The starting design is a 91-residue minibinder, and its target is a YceI family protein from Rhodobacterales.

Target sequence: MKLLLGKLIRPVMAAALLATPAFAADDYVIDSGHTLVVFELNHLGFSKTIGWMGDVSGTISYDADDIAKSAVSVIMAVSAVNTNHPERDGWIKSDKALNVAANPEITFTSTGIEVSTETAGKITGDLTMNGVSKPVVLDAVFNGAGSNPLTKKDTIGVSATTSIMRSDWGVTAFVGPLGDEVAIQIELEAVKAE

Starting design: MKATEEEVKKMSYKELLEYMKKFLEEHKEYEAAKRIDSYLEEAGKFNDSEKRMLANFFKKFVLALKDDNKDSLELIASMTPKEFVKLIRII

Predicted complex (target, then binder):
């Protein structure tokens, strides 16, 4: 009788066997309305020519548990280049520069992400421009993830910078008087896919 | 073979054009080299501001001139001097 009572009150193991599923990364779509790629290059040693790419699209595979497992794919339309000067924009799109007729898109596809702090890291990827693909490293800041209070949509925000030598992509017109180095700044929002 | 920065700073407009022409000839671009002469022949059509702008542009271009931007020099050669002055004001 004592044996029955004492052994039956063994704290059972309310062990619900909880299988914790491995969470996959979530897909996010780049919000072109809140994403801009800004570029600048030296003009004759007097100033910087500044322009932007406004038609930015693509996807982010976002792993909230391990950001380093995330992936980024960006597409920019060369036709959307804007330097606030229509004749210069036309020249940039011509076969003397970016040649929009042959190469209508600039793309970036990530190949690796290295996290240095909770909010900072490096995104390595292949930049394809003017029909040439070469690796580039972005210095990225993860600004946050959360529900947008106005739209209720899950949103992520990223800022990034890099610098390239445009001659490495064969964009060589007037290197010297016009800078070879192109400084690039990226501000990006992406919305979780349904 | 390649002019130093100090040498280029001292070049006249004519000397800059002769340097560019010689570069084209060394790369067997003989028709383009001949077309560079129009920039000297038409120099009297430019005001002093335009001449200074062209000279400063060509100095920076000559300093950076190498095989991978030879096509820019061929483009300069393919344009009239008036067309090129307009392009410089844009880019």
């Amino acid at each position: 009788m004592k044996l029955l009572l004492g052994k039956l009150i063994r704290p059972v193991m309310a062990a619900a066997l909880l299988a914790t599923p491995a969470f996959a990364a979530d897909d996010y779509v780049i919000d072109s309305g809140h994403t801009l790629v800004v570029f600048e290059l030296n003009h004759l040693g007097f100033s910087k020519t500044i322009g932007w790419m406004g038609d930015v699209s693509g996807t982010i595979s976002y792993d909230a548990d391990d950001i380093a497992k995330s992936a980024v794919s960006v597409i920019m339309a060369v036709s959307a280049v804007n330097t606030n000067h229509p004749e210069r924009d036309g020249w940039i799109k011509s076969d003397k520069a970016l040649n929009v007729a042959a190469n209508p898109e600039i793309t970036f596809t990530s190949t690796g992400i290295e996290v240095s702090t909770e909010t900072a890291g490096k995104i390595t990827g292949d930049l394809t421009m003017n029909g040439v693909s070469k690796p580039v490293v972005l210095d990225a800041v993860f600004n946050g993830a959360g529900s947008n209070p106005l739209t209720k949509k899950d949103t992520i925000g990223v800022s990034a910078t890099t610098s390239i030598m445009r001659s490495d992509w064969g964009v060589t017109a007037f290197v010297g008087p016009l800078g070879d180095e192109v400084a690039i700044q990226i501000e990006l929002e992406a919305v979780k896919a349904e | 073979m390649k002019a130093t920065e100090e040498e280029v700073k001292k070049m006249s407009y004519k000397e800059l054009l002769e340097y560019m022409k010689k570069f084209l000839e060394e790369h067997k671009e003989y028709e383009a080299a001949k077309r560079i002469d129009s920039y000297l022949e038409e120099a009297g059509k430019f005001n002093d501001s335009e001449k200074r702008m062209l000279a400063n542009f060509f100095k920076k271009f000559v300093l950076a001139l190498k095989d991978d931007n030879k096509d820019s020099l061929e483009l300069i050669a393919s344009m009239t001097p008036k067309e090129f002055v307009k392009l410089i004001r844009i880019i």

The binder sits against a target loop running from T172 to L178. Binder residues F57, L75, I76, F84, L87 and I91 gather around the target's F174, while S72 hydrogen-bonds to its backbone. On one flank, the binder's helix 4 rests on target L44 and P177. On the other, helix 6 meets target H85, E87, R88 and W91. Every structure and every effect on binding described here is computed, not measured.

## Trial 1: positions 76 and 84

Problem: Hypothetically, would I76V+F84Y make this binder worse or better at binding the target?

Solution: Worse, by prediction. Both original side chains pack against target F174. Y84 still does, but the shorter V76 loses steady contact. Binder S72 also lets go of F174, and binder D68 loses its backbone hydrogen bond to target T172. A shorter side chain or an added hydroxyl could unsettle this nonpolar cluster. The starting design remains the running best.

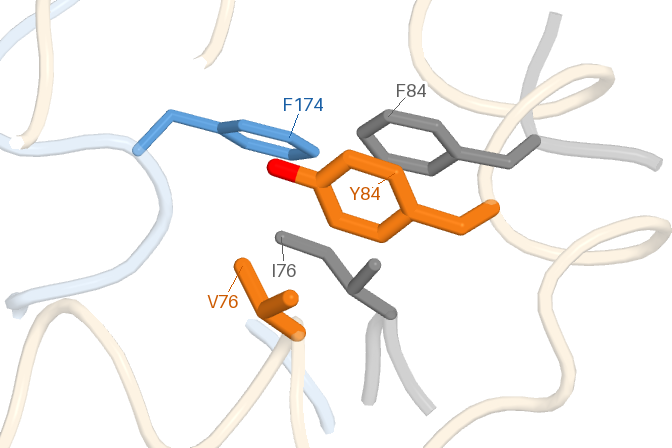
I76V+F84Y beside target F174, with old side chains in gray, new ones in orange and the target in blue. Throughout, dashed lines are the polar contacts of just the one model drawn; the text follows the consensus of the predictions, so the two can differ.

## Trial 2: positions 60 and 84

Problem: Explain what K60R+F84M does to predicted binding.

Solution: It impairs it. In helix 4, R60 keeps the lysine's packing on target L44 and P177 and adds a hydrogen bond to the L44 backbone. M84 still touches target F174. Binder S72 gains a bond to the target's T172 backbone, while binder I90 stops packing on target R88. Losing the aromatic ring at 84 may outweigh the new bonds, but the edits cannot be judged separately. Neither is kept.

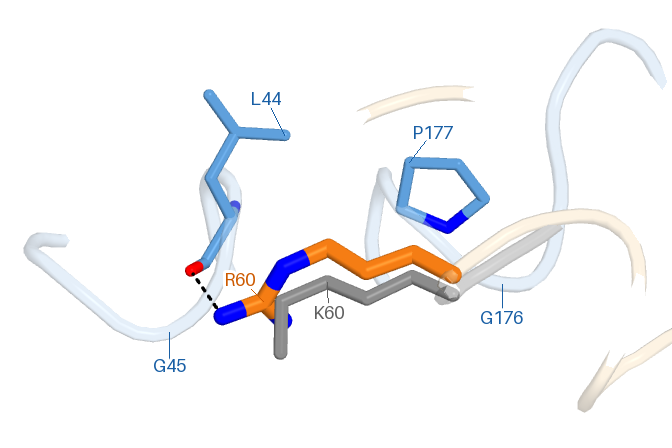
K60R with target L44, G45, G176 and P177.

## Trial 3: position 56

Problem: Which direction does modelled binding move with N56H?

Solution: Upward. In helix 4, N56 has no steady contact with the target. H56 packs against target L44 and F46 and hydrogen-bonds to the L44 backbone, so its ring probably helps by extending the interface. Meanwhile, a hydrogen bond to target T172 passes from binder D68 to S72. N56H joins the running best.

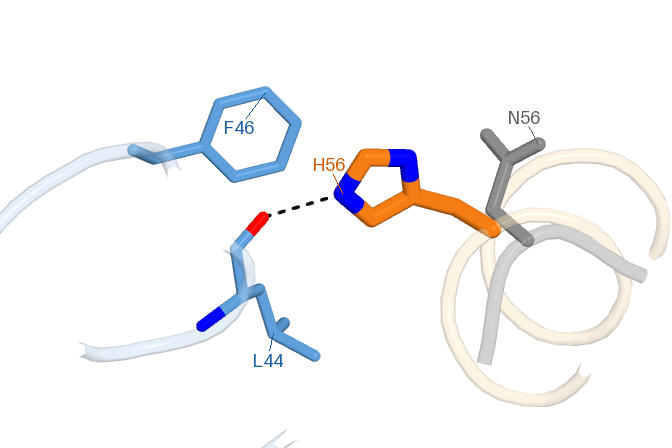
N56H with target L44 and F46.

## Trial 4: position 90

Problem: Would I90H be expected to make binding worse or better?

Solution: Neither, to any clear degree. At this helix 6 position, both side chains pack on target H85 and E87, and the backbone bond to target R88 survives. Histidine adds a hydrogen bond to E87, but may give up as much in lost contact with water as it gains. I90 stays.

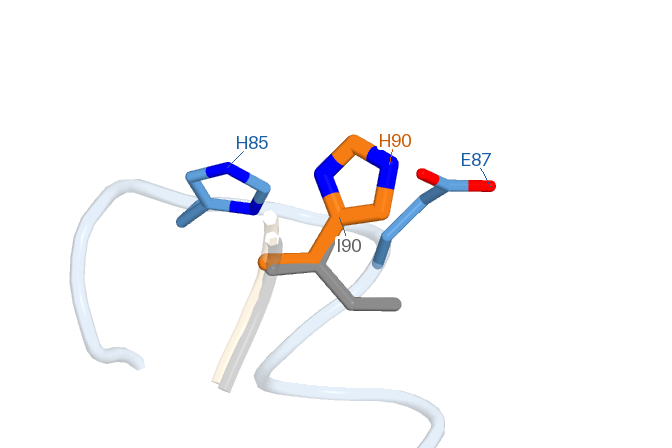
I90H with target H85 and E87.

## Trial 5: positions 64 and 76

Problem: Explain how A64L+I76V affects computed binding.

Solution: It impairs it severely. In helix 4, A64 touches target V175, whereas L64 touches G176. V76 retains contact with target F174 this time, and binder F61 gains contact with it too. These shifts do not explain so large a drop. I76V has now appeared in two weaker designs, though never alone. Both edits are dropped.

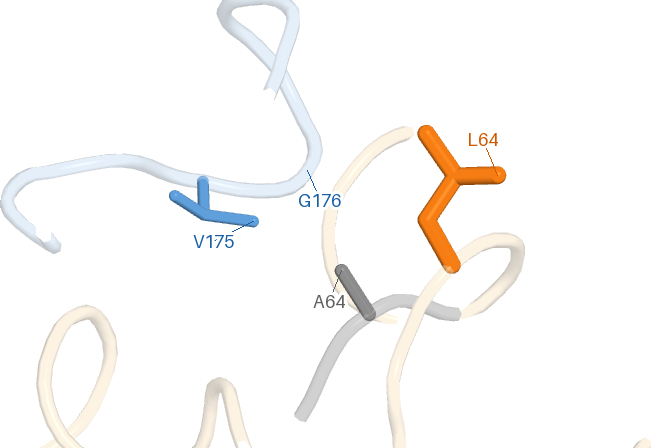
A64L with target V175 and G176.

## Trial 6: position 61

Problem: Which way does F61L move predicted binding?

Solution: Upward. Phenylalanine and leucine both pack on target P177 from helix 4, and binder D71 gains a hydrogen bond to target T172. The smaller leucine may let the helix settle more comfortably against the proline, although the contacts alone do not establish this. F61L is carried forward.

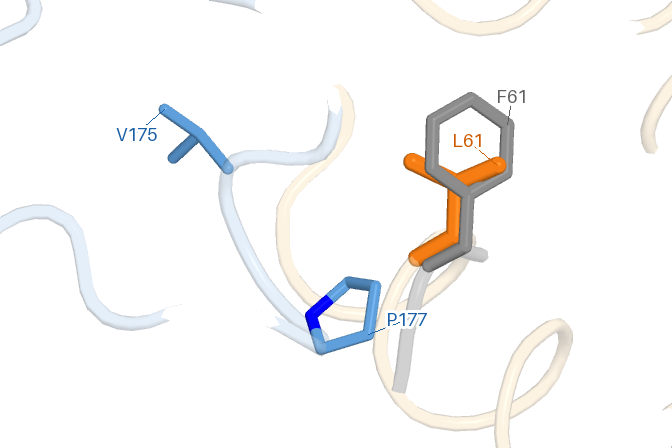
F61L with target V175 and P177.

## Trial 7: positions 60 and 84

Problem: Hypothetically, would K60Y+F84W leave the binder worse or better at binding?

Solution: Far worse, in the prediction. Y60 keeps target L44 and P177, adds G45 and G176, and hydrogen-bonds to the L44 backbone. W84 still packs on target F174, but binder I90 loses its packing on target R88, as in trial 2. Either larger ring could be forcing the surfaces out of fit despite the extra contacts. The running best is unchanged.

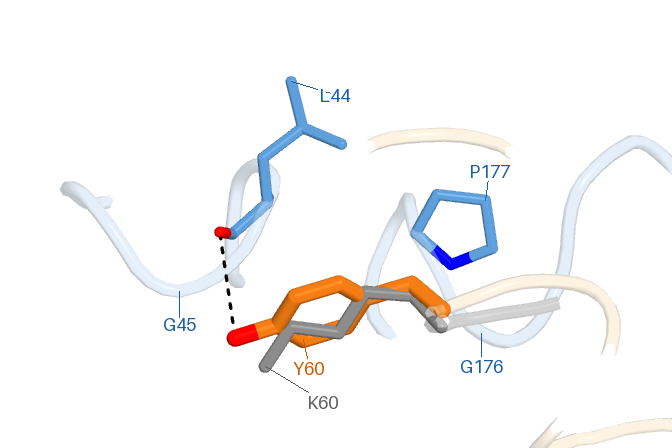
K60Y with target L44, G45, G176 and P177.

## Trial 8: position 75

Problem: Explain what L75H is expected to do to binding.

Solution: It impairs binding. From helix 5, both side chains touch target W91, K96 and F174, but binder D71 loses its bond to target T172. A polar imidazole is probably a poorer partner than leucine for those two aromatic rings and the lysine's hydrocarbon stem. The edit is dropped.

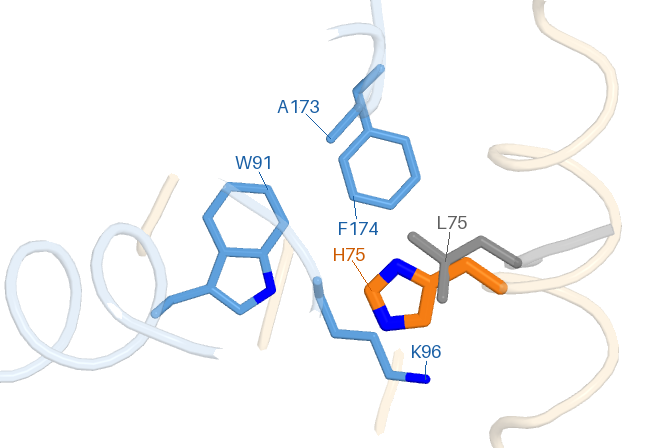
L75H with target W91, K96, A173 and F174.

## Trial 9: position 60

Problem: In which direction does computed binding move with K60L?

Solution: Nowhere; it stays about flat. Leucine packs on target L44 and P177 just as lysine does. This suggests that the lysine contributes through its hydrocarbon portion and that its charge is dispensable. K60 stays.

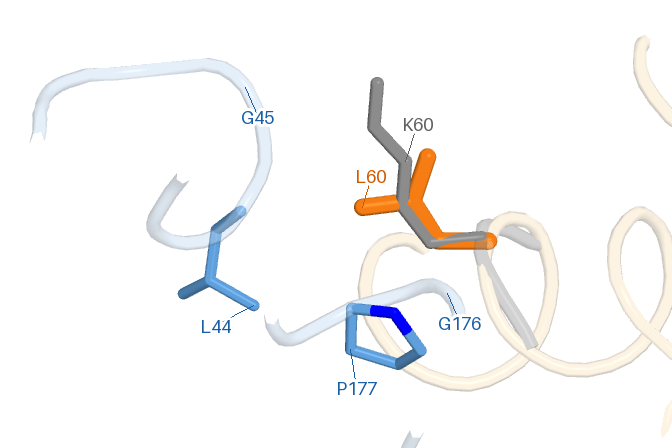
K60L with target L44, G45, G176 and P177.

## Trial 10: position 68

Problem: Would D68S make modelled binding worse or better?

Solution: Neither. In the running best, the binder's loop residue D68 has no steady target contact, and serine only grazes target T172. Binder D71 loses its bond to T172 at no evident cost, so that bond seems unlikely to explain trials 6 and 8 by itself. The edit is not adopted here.

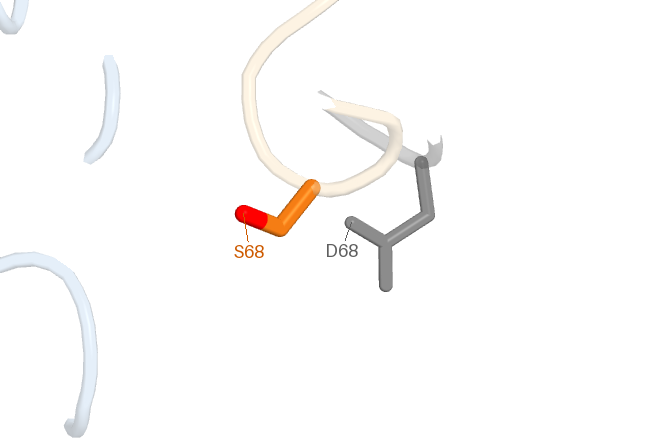
D68S, with no target residue close enough to be drawn.

## Trial 11: positions 68 and 75

Problem: Explain the predicted effect of D68S+L75I on binding.

Solution: It enhances binding. S68 again only brushes target T172, and I75 keeps the leucine's contacts with target W91, K96 and F174. Because D68S alone changes little, the gain likely comes from L75I or from the pairing. Isoleucine branches nearer the backbone and may fit the same neighbors more snugly. Both edits enter the running best.

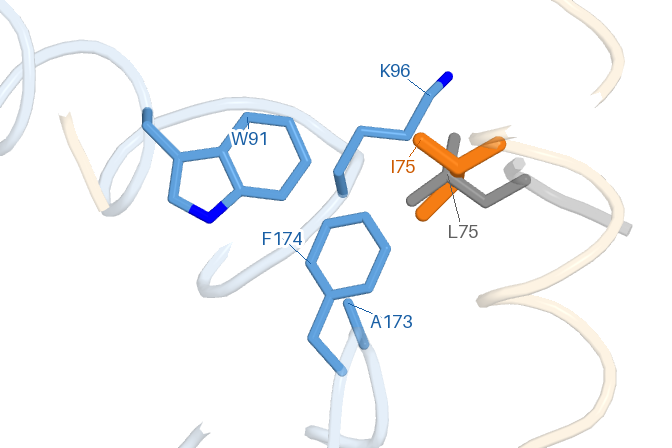
L75I with target W91, K96, A173 and F174.

## Trial 12: positions 76 and 84

Problem: Which direction is binding expected to move with I76M+F84I?

Solution: Sharply downward. Both original residues pack on target F174, but M76 has no steady target contact and I84 hardly reaches the ring. Binder I75 also trades target W91 for A173. The likely cause is a looser enclosure around F174, with each edit's share unknown. Neither is kept.

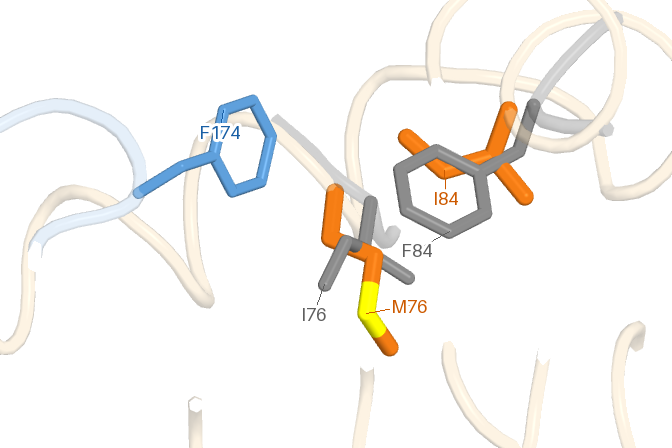
I76M+F84I beside target F174.

## Trial 13: position 64

Problem: Hypothetically, would A64D make this binder worse or better at binding?

Solution: Neither, by prediction. A64 now only skims target V175 and G176. Aspartate packs on G176, and binder D71 gains a hydrogen bond to the target's A173 backbone. Tolerance of a charge suggests that position 64 lies at the rim, within reach of water. A64 stays.

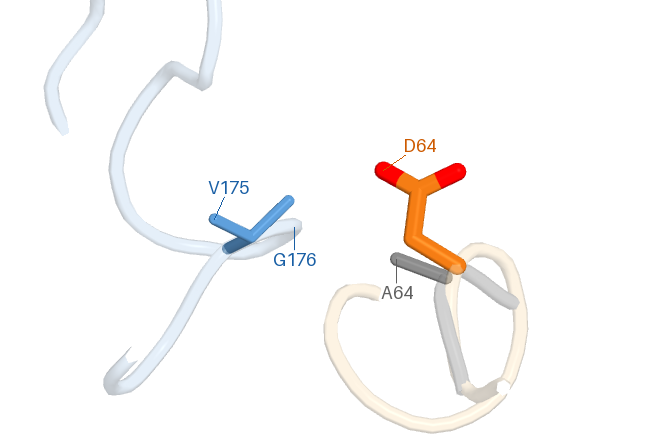
A64D with target V175 and G176.

## Trial 14: position 56

Problem: Explain what H56L does to modelled binding.

Solution: It leaves binding roughly unchanged. Leucine keeps the packing on target F46 but loses both the packing and the hydrogen bond at target L44, and binder F57 also loses L44. Histidine and leucine both reach F46 while the original asparagine does not, so that contact may be what counts. H56 stays.

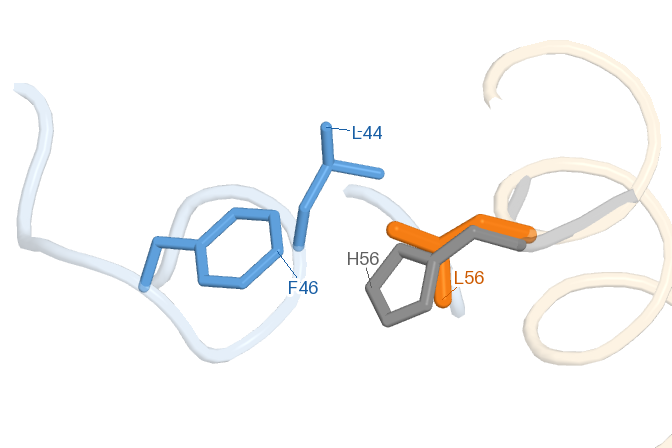
H56L with target L44 and F46.

## Trial 15: position 61

Problem: Which way does predicted binding move with L61A?

Solution: Downward. Alanine still touches target P177, and binder I75 adds contact with target A173, but a lone methyl group probably covers the proline poorly. Taken with trial 6, this suggests that leucine strikes a useful size between alanine and phenylalanine. L61 stays.

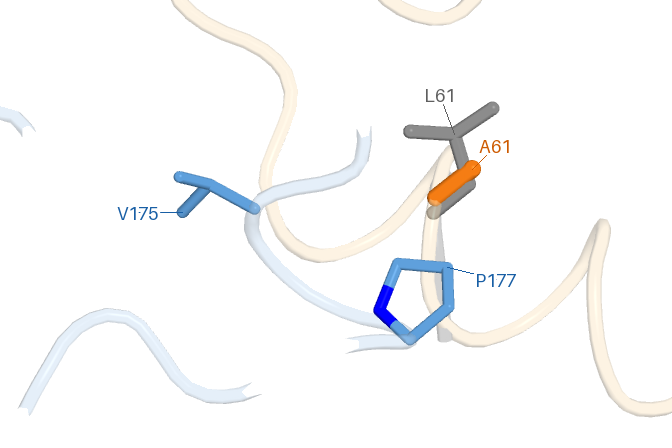
L61A with target V175 and P177.

## The overall best design

The best design comes from trial 11 and carries N56H+F61L+D68S+L75I. It is predicted to bind far better than the start, and its interface is modelled with confidence.

Final design: MKATEEEVKKMSYKELLEYMKKFLEEHKEYEAAKRIDSYLEEAGKFNDSEKRMLAHFFKKLVLALKDSNKDSLEIIASMTPKEFVKLIRII

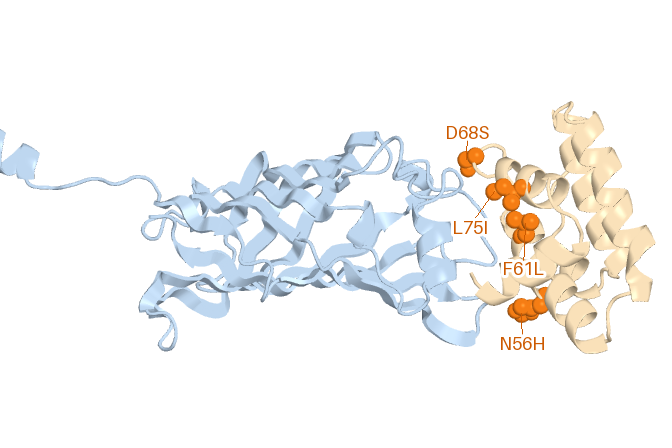
The final complex, with the target in pale blue, the binder in pale orange and the changed side chains as orange spheres.

## What this target wants

The predictions favor a nonpolar enclosure around target F174, formed by binder F57, I75, I76, F84, L87 and I91, with S72 hydrogen-bonding to the F174 backbone. Position 75, which also meets target W91 and K96, does best with isoleucine, seen alongside S68. I76 and F84 look worth preserving: every design that alters either fares worse, although each carries a second edit.

Along binder helix 4, the predictions favor histidine or leucine at 56 to reach target F46, lysine or leucine at 60 against target L44 and P177, and leucine at 61 against P177. Binder positions 64, 68 and 90 tolerate aspartate, serine and histidine, respectively, with little change.

The models argue against histidine at binder position 75, a side chain as small as alanine or as large as phenylalanine at 61, and larger rings at 60 and 84 together. Extra hydrogen bonds do not reliably improve predicted binding here, and well-fitted nonpolar packing appears to matter more.